# Swapping side chains on a minibinder for AP-4-A phosphorylase

The target is AP-4-A phosphorylase from Planctomycetota: MRSEFEKKNLWAPWRMEYIQGLSGSSEGCFLCGYANEPENDAKNFVLFRTEHSMAVFNKFPYNNGHIMICPLRHTGDIADLGDNEMLDLFKGVKKTQALLRKEISPDGFNVGINIGRCAGAGLPGHVHIHIVPRWDGDTNFMAVCGQTDVVSQGLRDLYDKLIKHC

The starting minibinder is: SSEEIFAKMMRVFDKALLRLIEKYGFLPGDVFWFKLNFLSDLQQAGGDEFSEEEFREFIKFQIREFGKNKKGLSDEELEELAKFIDSQ

Here is the predicted structure of the unmutated complex.
Amino acid sequence: MRSEFEKKNLWAPWRMEYIQGLSGSSEGCFLCGYANEPENDAKNFVLFRTEHSMAVFNKFPYNNGHIMICPLRHTGDIADLGDNEMLDLFKGVKKTQALLRKEISPDGFNVGINIGRCAGAGLPGHVHIHIVPRWDGDTNFMAVCGQTDVVSQGLRDLYDKLIKHC
Amino acid sequence: SSEEIFAKMMRVFDKALLRLIEKYGFLPGDVFWFKLNFLSDLQQAGGDEFSEEEFREFIKFQIREFGKNKKGLSDEELEELAKFIDSQ
């Protein structure tokens, strides 16, 4: 049930596809779109595919090298995945870490999954694993009083470096 | 440009996140994961085509949903956050 504030903002300028995605629908899901268009992987920043998953650069990255690994199948919960899909998903995580270690030498990673809207899932119908490389002394959220450091290295440039080793 | 709008609006968003931590007692870890999901949601919503106004409204929507669902912030507290975001 929508809150009173949400009812007042039904005229929000957002795309219908976003609204459909909030319901868990596959219609307009950008990850499903990418999954079904392997010929456009370079355009869509799909770094590699496994049998059941794909690694996709986040177009709006937290930092340089923020990547998502998701199943090719539209499902919002890892509980819905078969054993082969689960194994394949984490093989993608391992491969992503190796590629990032080679090219940009992170000191560590944040790796995590948010499932369901109450956990803050931004695309609740299509589960994805966030992989965020970290460096000792990088700007952490709490040390930069209300600032975001936007990594200046172009998204295309890093993609081009990583794809050579896939 | 869309890149300039993104950079500007992400600074506004980060100030709102800091306010959630400092004024409303949100855990930094919860805010970190919320930001990651916000960025995925922004891509799903077509954020690269947002005007500054559309982006600001998207930020307010996301912050209100997070504040309500994670901590049960009151309507008054959610309105304060919206006004804060508008002032940035």

Every structure and every effect on binding described here comes from computational prediction, and none has been measured.

## 1. Q62K

Gln62, on binder helix 3, hydrogen-bonds to target Tyr18. Is there any binding penalty from Q62K?

None is predicted, and no bonus either. Lys62 makes the same bond, which suggests that either polar side chain serves. The parent sequence, meaning the best design so far, remains the starting one.

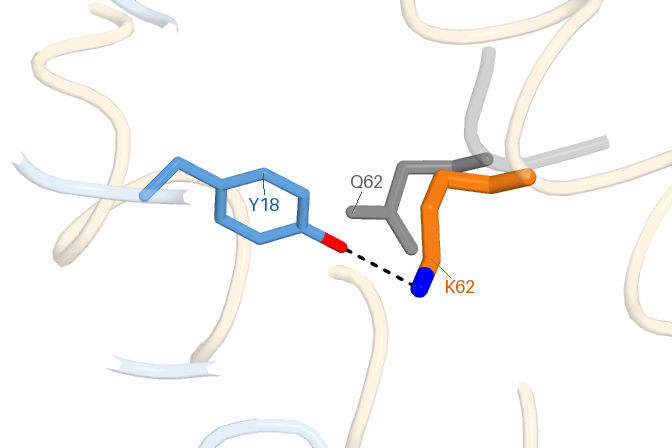
Q62K beside target Tyr18, with the old side chain in gray, the new one in orange and the target in blue. Throughout, dashed lines are the polar contacts of just the one model drawn; the text counts only contacts that most of the models share.

## 2. P28I

Pro28, on binder helix 2, grazes target Met142. How does P28I affect affinity?

It has no discernible effect on predicted affinity and is set aside. Ile28 only brushes target Phe141, probably burying too little surface to matter. Binder Ser40 also switches its hydrogen bond from target His128 to Asn58.

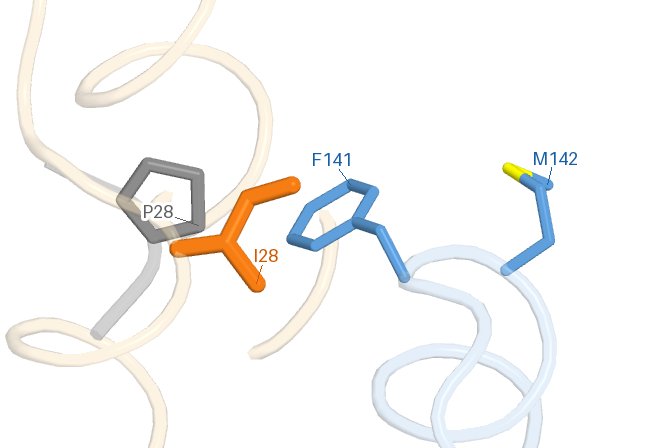
P28I with target Phe141 and Met142.

## 3. F61Y

Phe61, on binder helix 3, rests against target Trp14 and Tyr18. Is F61Y predicted to improve on the parent sequence?

No, the two are roughly equal, so the parent stays. Tyr61 keeps the Tyr18 contact but loses Trp14, and its added hydroxyl finds no hydrogen-bond partner on the target.

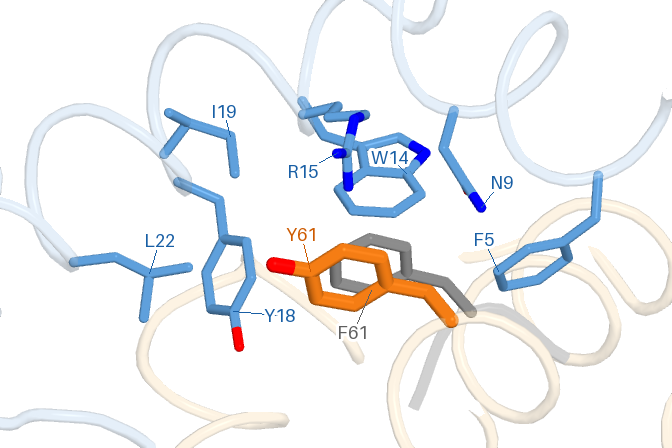
F61Y among target residues including Trp14 and Tyr18.

## 4. Q44E and E54W

Binder Gln44, on helix 2, hydrogen-bonds to the target backbone at Glu17, Gly28 and Phe30 and lies against Tyr18, Phe30 and Leu123. Binder Glu54, on helix 3, touches target Pro13. What verdict would you give Q44E with E54W?

Unfavourable: predicted binding goes down, and both swaps are dropped. The variant cannot be placed reliably on the target, so its contacts are unknown. Glutamate lacks glutamine's ability to donate hydrogen bonds to backbone carbonyls, but the bulky tryptophan could also be responsible.

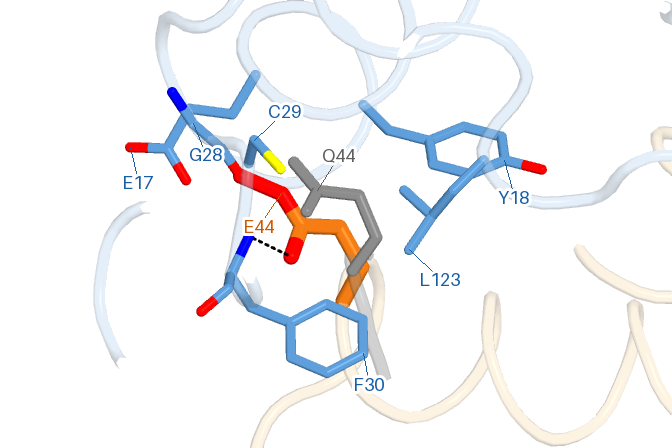
Q44E with target residues including Glu17, Gly28 and Phe30.

## 5. D14E and F61L

Binder Asp14, on helix 1, skims target Phe141 and Gly146 to Thr148, while binder Phe61 meets target Trp14 and Tyr18. Do D14E and F61L hurt binding?

No, modelled binding is essentially unchanged, and the parent stands. Glu14 reaches target Thr148 with a hydrogen bond, and Leu61 keeps both aromatic partners. Position 61 may not need a ring, though the swaps could be offsetting each other.

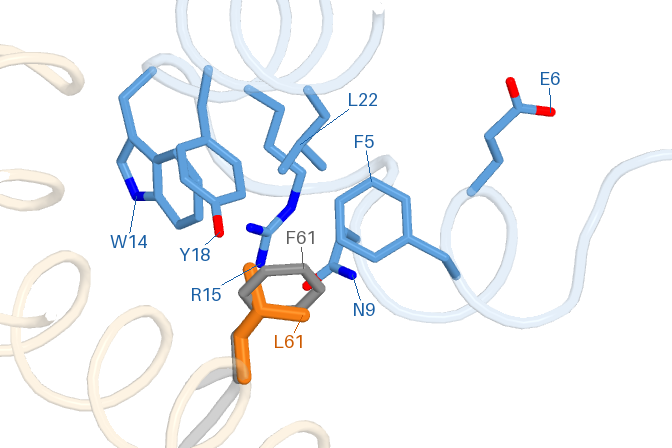
F61L with target residues including Trp14 and Tyr18.

## 6. N37D

Asn37, on binder helix 2, hydrogen-bonds to target Asn114, His130 and the Gly120 backbone, and also touches Ala121. Does binding get worse or better with N37D?

Far better, by prediction, and N37D enters the parent sequence. Asp37 keeps the bonds to target Asn114 and His130, adds His128, and moves its backbone bond to Gly122. Binder Trp33 also gains a backbone bond to target Asn114. A pocket of histidines and amide groups offers hydrogen-bond donors, which plausibly suit a charged carboxylate better than a neutral amide.

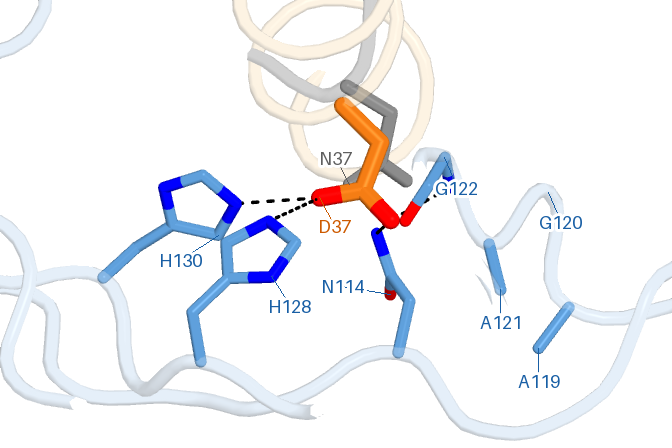
N37D with target residues including Asn114, Gly122, His128 and His130.

## 7. L42W and E54R

Binder Leu42, on helix 2, leans on target Phe60, and binder Glu54 now only grazes target Pro13 and Trp14. Is there any penalty from L42W with E54R?

Yes, a penalty is predicted, so neither is kept. Trp42 still meets Phe60, but binder Ser40 loses its bond to target His128, and binder Asp48 its packing against target Lys59. The larger ring may displace its neighbours, although neither swap is tested alone.

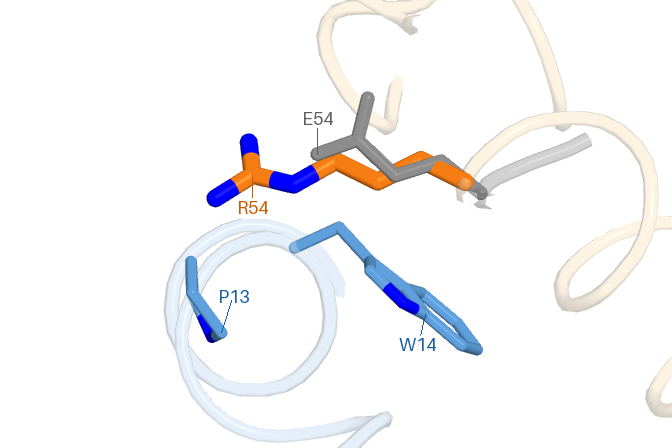
E54R with target Pro13 and Trp14.

## 8. Q43L

Gln43, on binder helix 2, nestles against target Phe30, Lys59 and Phe60, hydrogen-bonding to Tyr34 and the Lys59 backbone. What does Q43L do to affinity?

Computed affinity decreases, and the swap is discarded. Leu43 keeps that packing and adds target Asn58, but cannot form either hydrogen bond. Despite its aromatic walls, this site seems to need a polar tip.

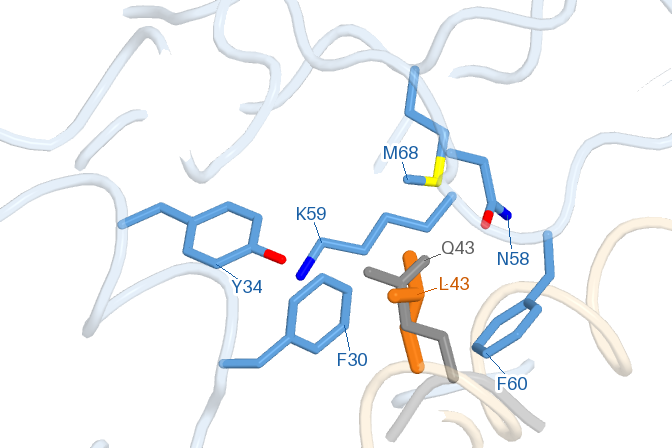
Q43L with target residues including Phe30, Tyr34, Lys59 and Phe60.

## 9. F66L

Phe66, on binder helix 3, covers target Gly120. Would you expect F66L to improve on the parent sequence?

No, it is predicted to be roughly equal, and Phe66 stays. Leu66 makes no lasting target contact, and binder Asp37 loses its bond to target His128, so neither contact appears essential.

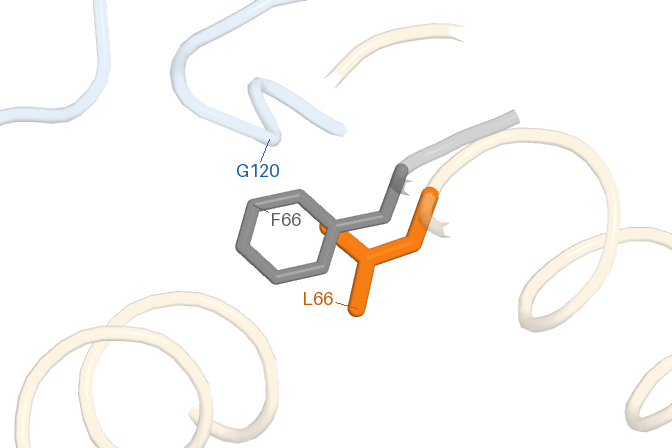
F66L beside target Gly120.

## 10. L39Y

Leu39, on binder helix 2, sits against target Phe60 and Tyr62. What is your verdict on L39Y?

Unfavourable: modelled binding falls, and leucine is retained. Tyr39 keeps both partners and adds target Asn58, while binder Lys35 loses contact with target Tyr62. Crowding is possible, but the contacts do not clearly explain the loss.

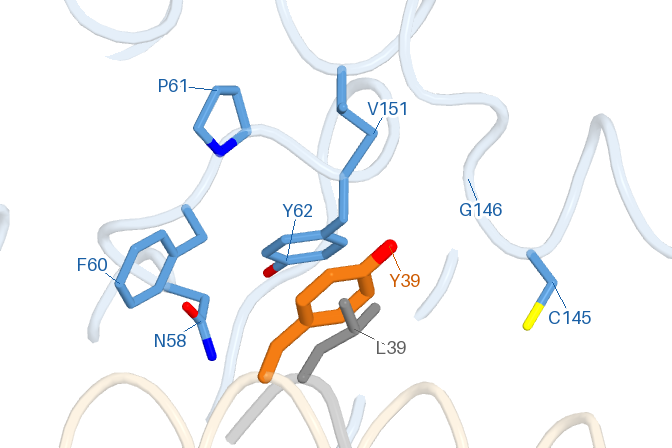
L39Y with target residues including Asn58, Phe60 and Tyr62.

## 11. D14I and W33Y

Binder Asp14 now brushes target Ala143 and Val144. Binder Trp33, on helix 2, lies across target Asn110, Val111 and Gly112, with its backbone bonded to Asn114. Do D14I and W33Y hurt binding?

Yes, predicted binding suffers badly, and both are rejected. Ile14 gains target Cys145, while Tyr33 keeps only the backbone bond. The smaller ring probably cannot cover the target strand as tryptophan does, though D14I may share the blame.

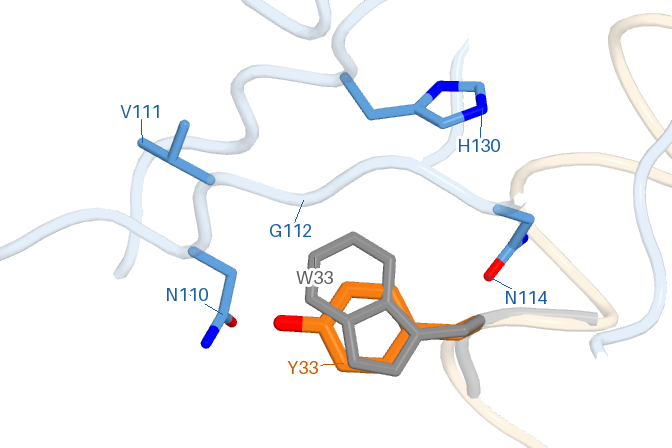
W33Y with target Asn110, Val111, Gly112, Asn114 and His130.

## 12. N69Y

Asn69, on binder helix 3, makes only glancing contact with target Arg117 and Cys118. Can you tell whether binding gets worse or better with N69Y?

Better, the prediction says, and N69Y joins N37D in the parent sequence. Tyr69 both lies against Arg117 and hydrogen-bonds to it. The longer side chain likely closes a gap, offering the arginine a flat ring and a hydroxyl.

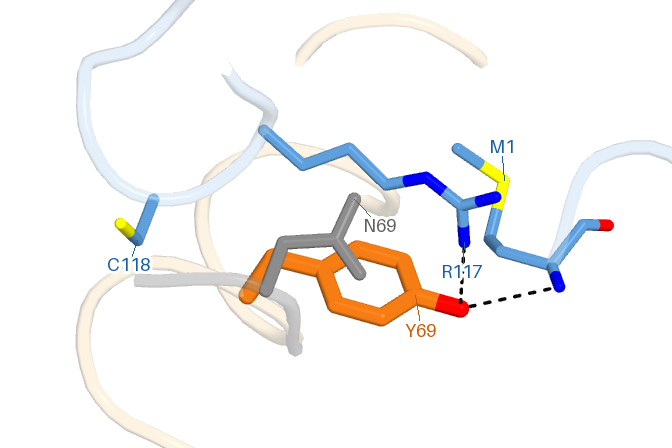
N69Y with target Met1, Arg117 and Cys118.

## 13. F34M and L42F

On binder helix 2, Phe34 rests on target Gly120 and Leu42 on target Phe60. Is there any binding penalty from F34M with L42F?

Yes, a large predicted one, so the parent stands. Met34 has no stable target contact, while Phe42 still meets Phe60. Target Lys59 loses its backbone bond to binder Gln43 and its salt bridge to binder Asp48. The missing ring at 34, the extra bulk at 42, or both could be the cause.

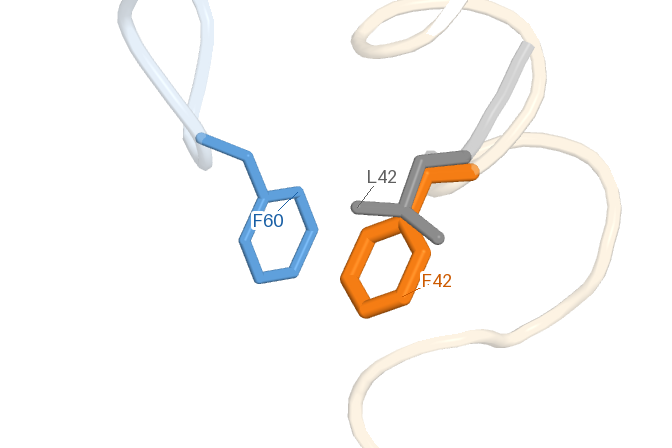
L42F beside target Phe60.

## 14. I21F

Ile21, on binder helix 1, has no consistent target contact in the current parent. How would you evaluate the effect of I21F on affinity?

There is no discernible change in computed affinity, and the swap is not adopted. Phe21 does reach target Phe141, but that contact apparently contributes little.

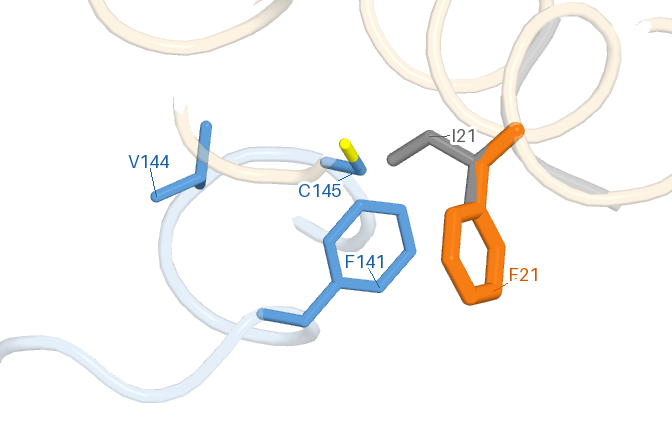
I21F with target Phe141, Val144 and Cys145.

## 15. L17I and W33Y

Binder Leu17, on helix 1, lacks a steady target partner, whereas binder Trp33 spans target Asn110 to Gly112. Is L17I with W33Y predicted to improve on the parent sequence?

No, it is a step backward and is dropped. Ile17 touches target Phe141. Tyr33 keeps target Gly112 and the backbone bond to Asn114 but loses Asn110 and Val111. Both variants carrying W33Y fare worse, which points to a need for tryptophan without isolating it.

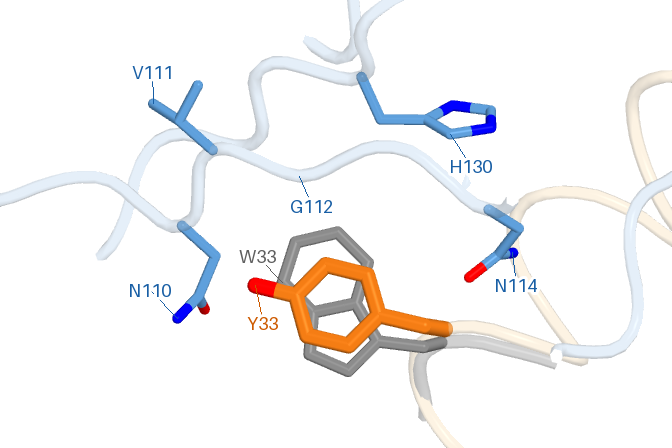
W33Y with target residues including Asn110, Val111 and Gly112.

## 16. Q43L

Binder Gln43 still hydrogen-bonds to target Tyr34 and the Lys59 backbone. What verdict would you give Q43L now that the parent carries N69Y?

Strongly unfavourable: predicted binding drops sharply, and glutamine stays. Leu43 preserves the packing against target Phe30, Lys59 and Phe60 but again forfeits both bonds. A loss in two different parents strengthens the inference that those bonds matter.

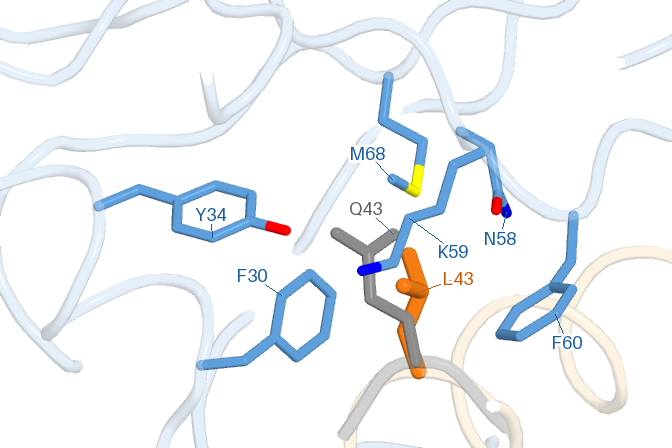
Q43L with target residues including Tyr34, Lys59 and Phe60.

## 17. F6L and D41S

Binder Phe6, on helix 1, touches target Phe60. Binder Asp41, on helix 2, contacts target Tyr18 and Gly122 and hydrogen-bonds to the Leu123 backbone. Do F6L and D41S hurt binding?

No, they are predicted to help, and both are carried forward. Leu6 still meets Phe60, Ser41 keeps only Gly122, and binder Asp37 regains its packing against that glycine. A small, neutral serine may ease crowding or charge repulsion one turn from Asp37, but the gain cannot be assigned to either swap alone.

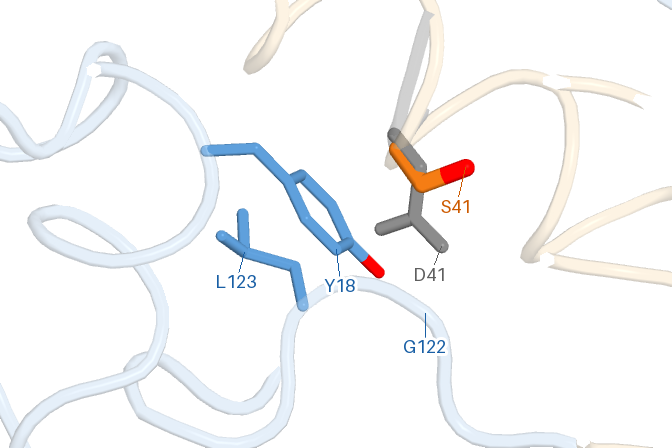
D41S with target Tyr18, Gly122 and Leu123.

## The resulting design

The best design carries F6L, N37D, D41S and N69Y. It is predicted to bind far better than the start, with a confidently modelled interface.

Its sequence is: SSEEILAKMMRVFDKALLRLIEKYGFLPGDVFWFKLDFLSSLQQAGGDEFSEEEFREFIKFQIREFGKYKKGLSDEELEELAKFIDSQ

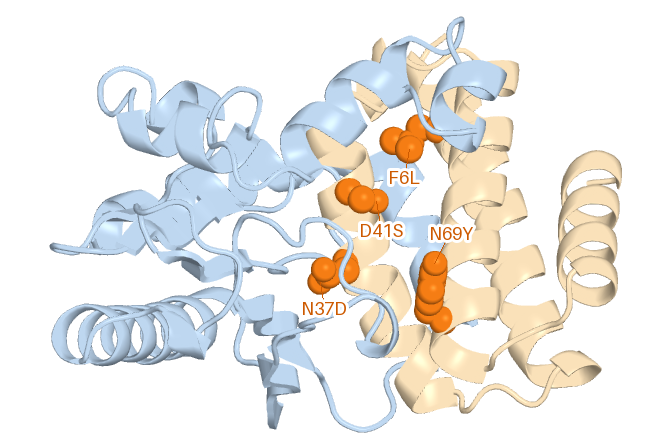
The final complex, with the target in pale blue, the binder in pale orange and the changed side chains as orange spheres.

## What this target wants from a binder

The predictions favor an interface carried by binder helix 2. The clearest gain comes from aspartate at 37, facing target Asn114, His130 and the Gly122 backbone. Binder position 43 prefers glutamine, whose amide bonds to target Tyr34 and the Lys59 backbone. On binder helix 3, tyrosine at 69 adds a hold on target Arg117.

Paired swaps suggest, less firmly, keeping the binder's tryptophan at 33 and phenylalanine at 34 over the target's glycines, and its glutamine at 44 against the target backbone. They also favor serine at 41 together with leucine at 6.

The predictions argue against trading the hydrogen bonds at 43 for hydrophobic packing, and against replacing leucine with an aromatic ring at 39, and possibly 42, beside target Phe60. The swaps tried at binder positions 21, 28, 61, 62 and 66 leave predicted binding about level, even where they add a contact.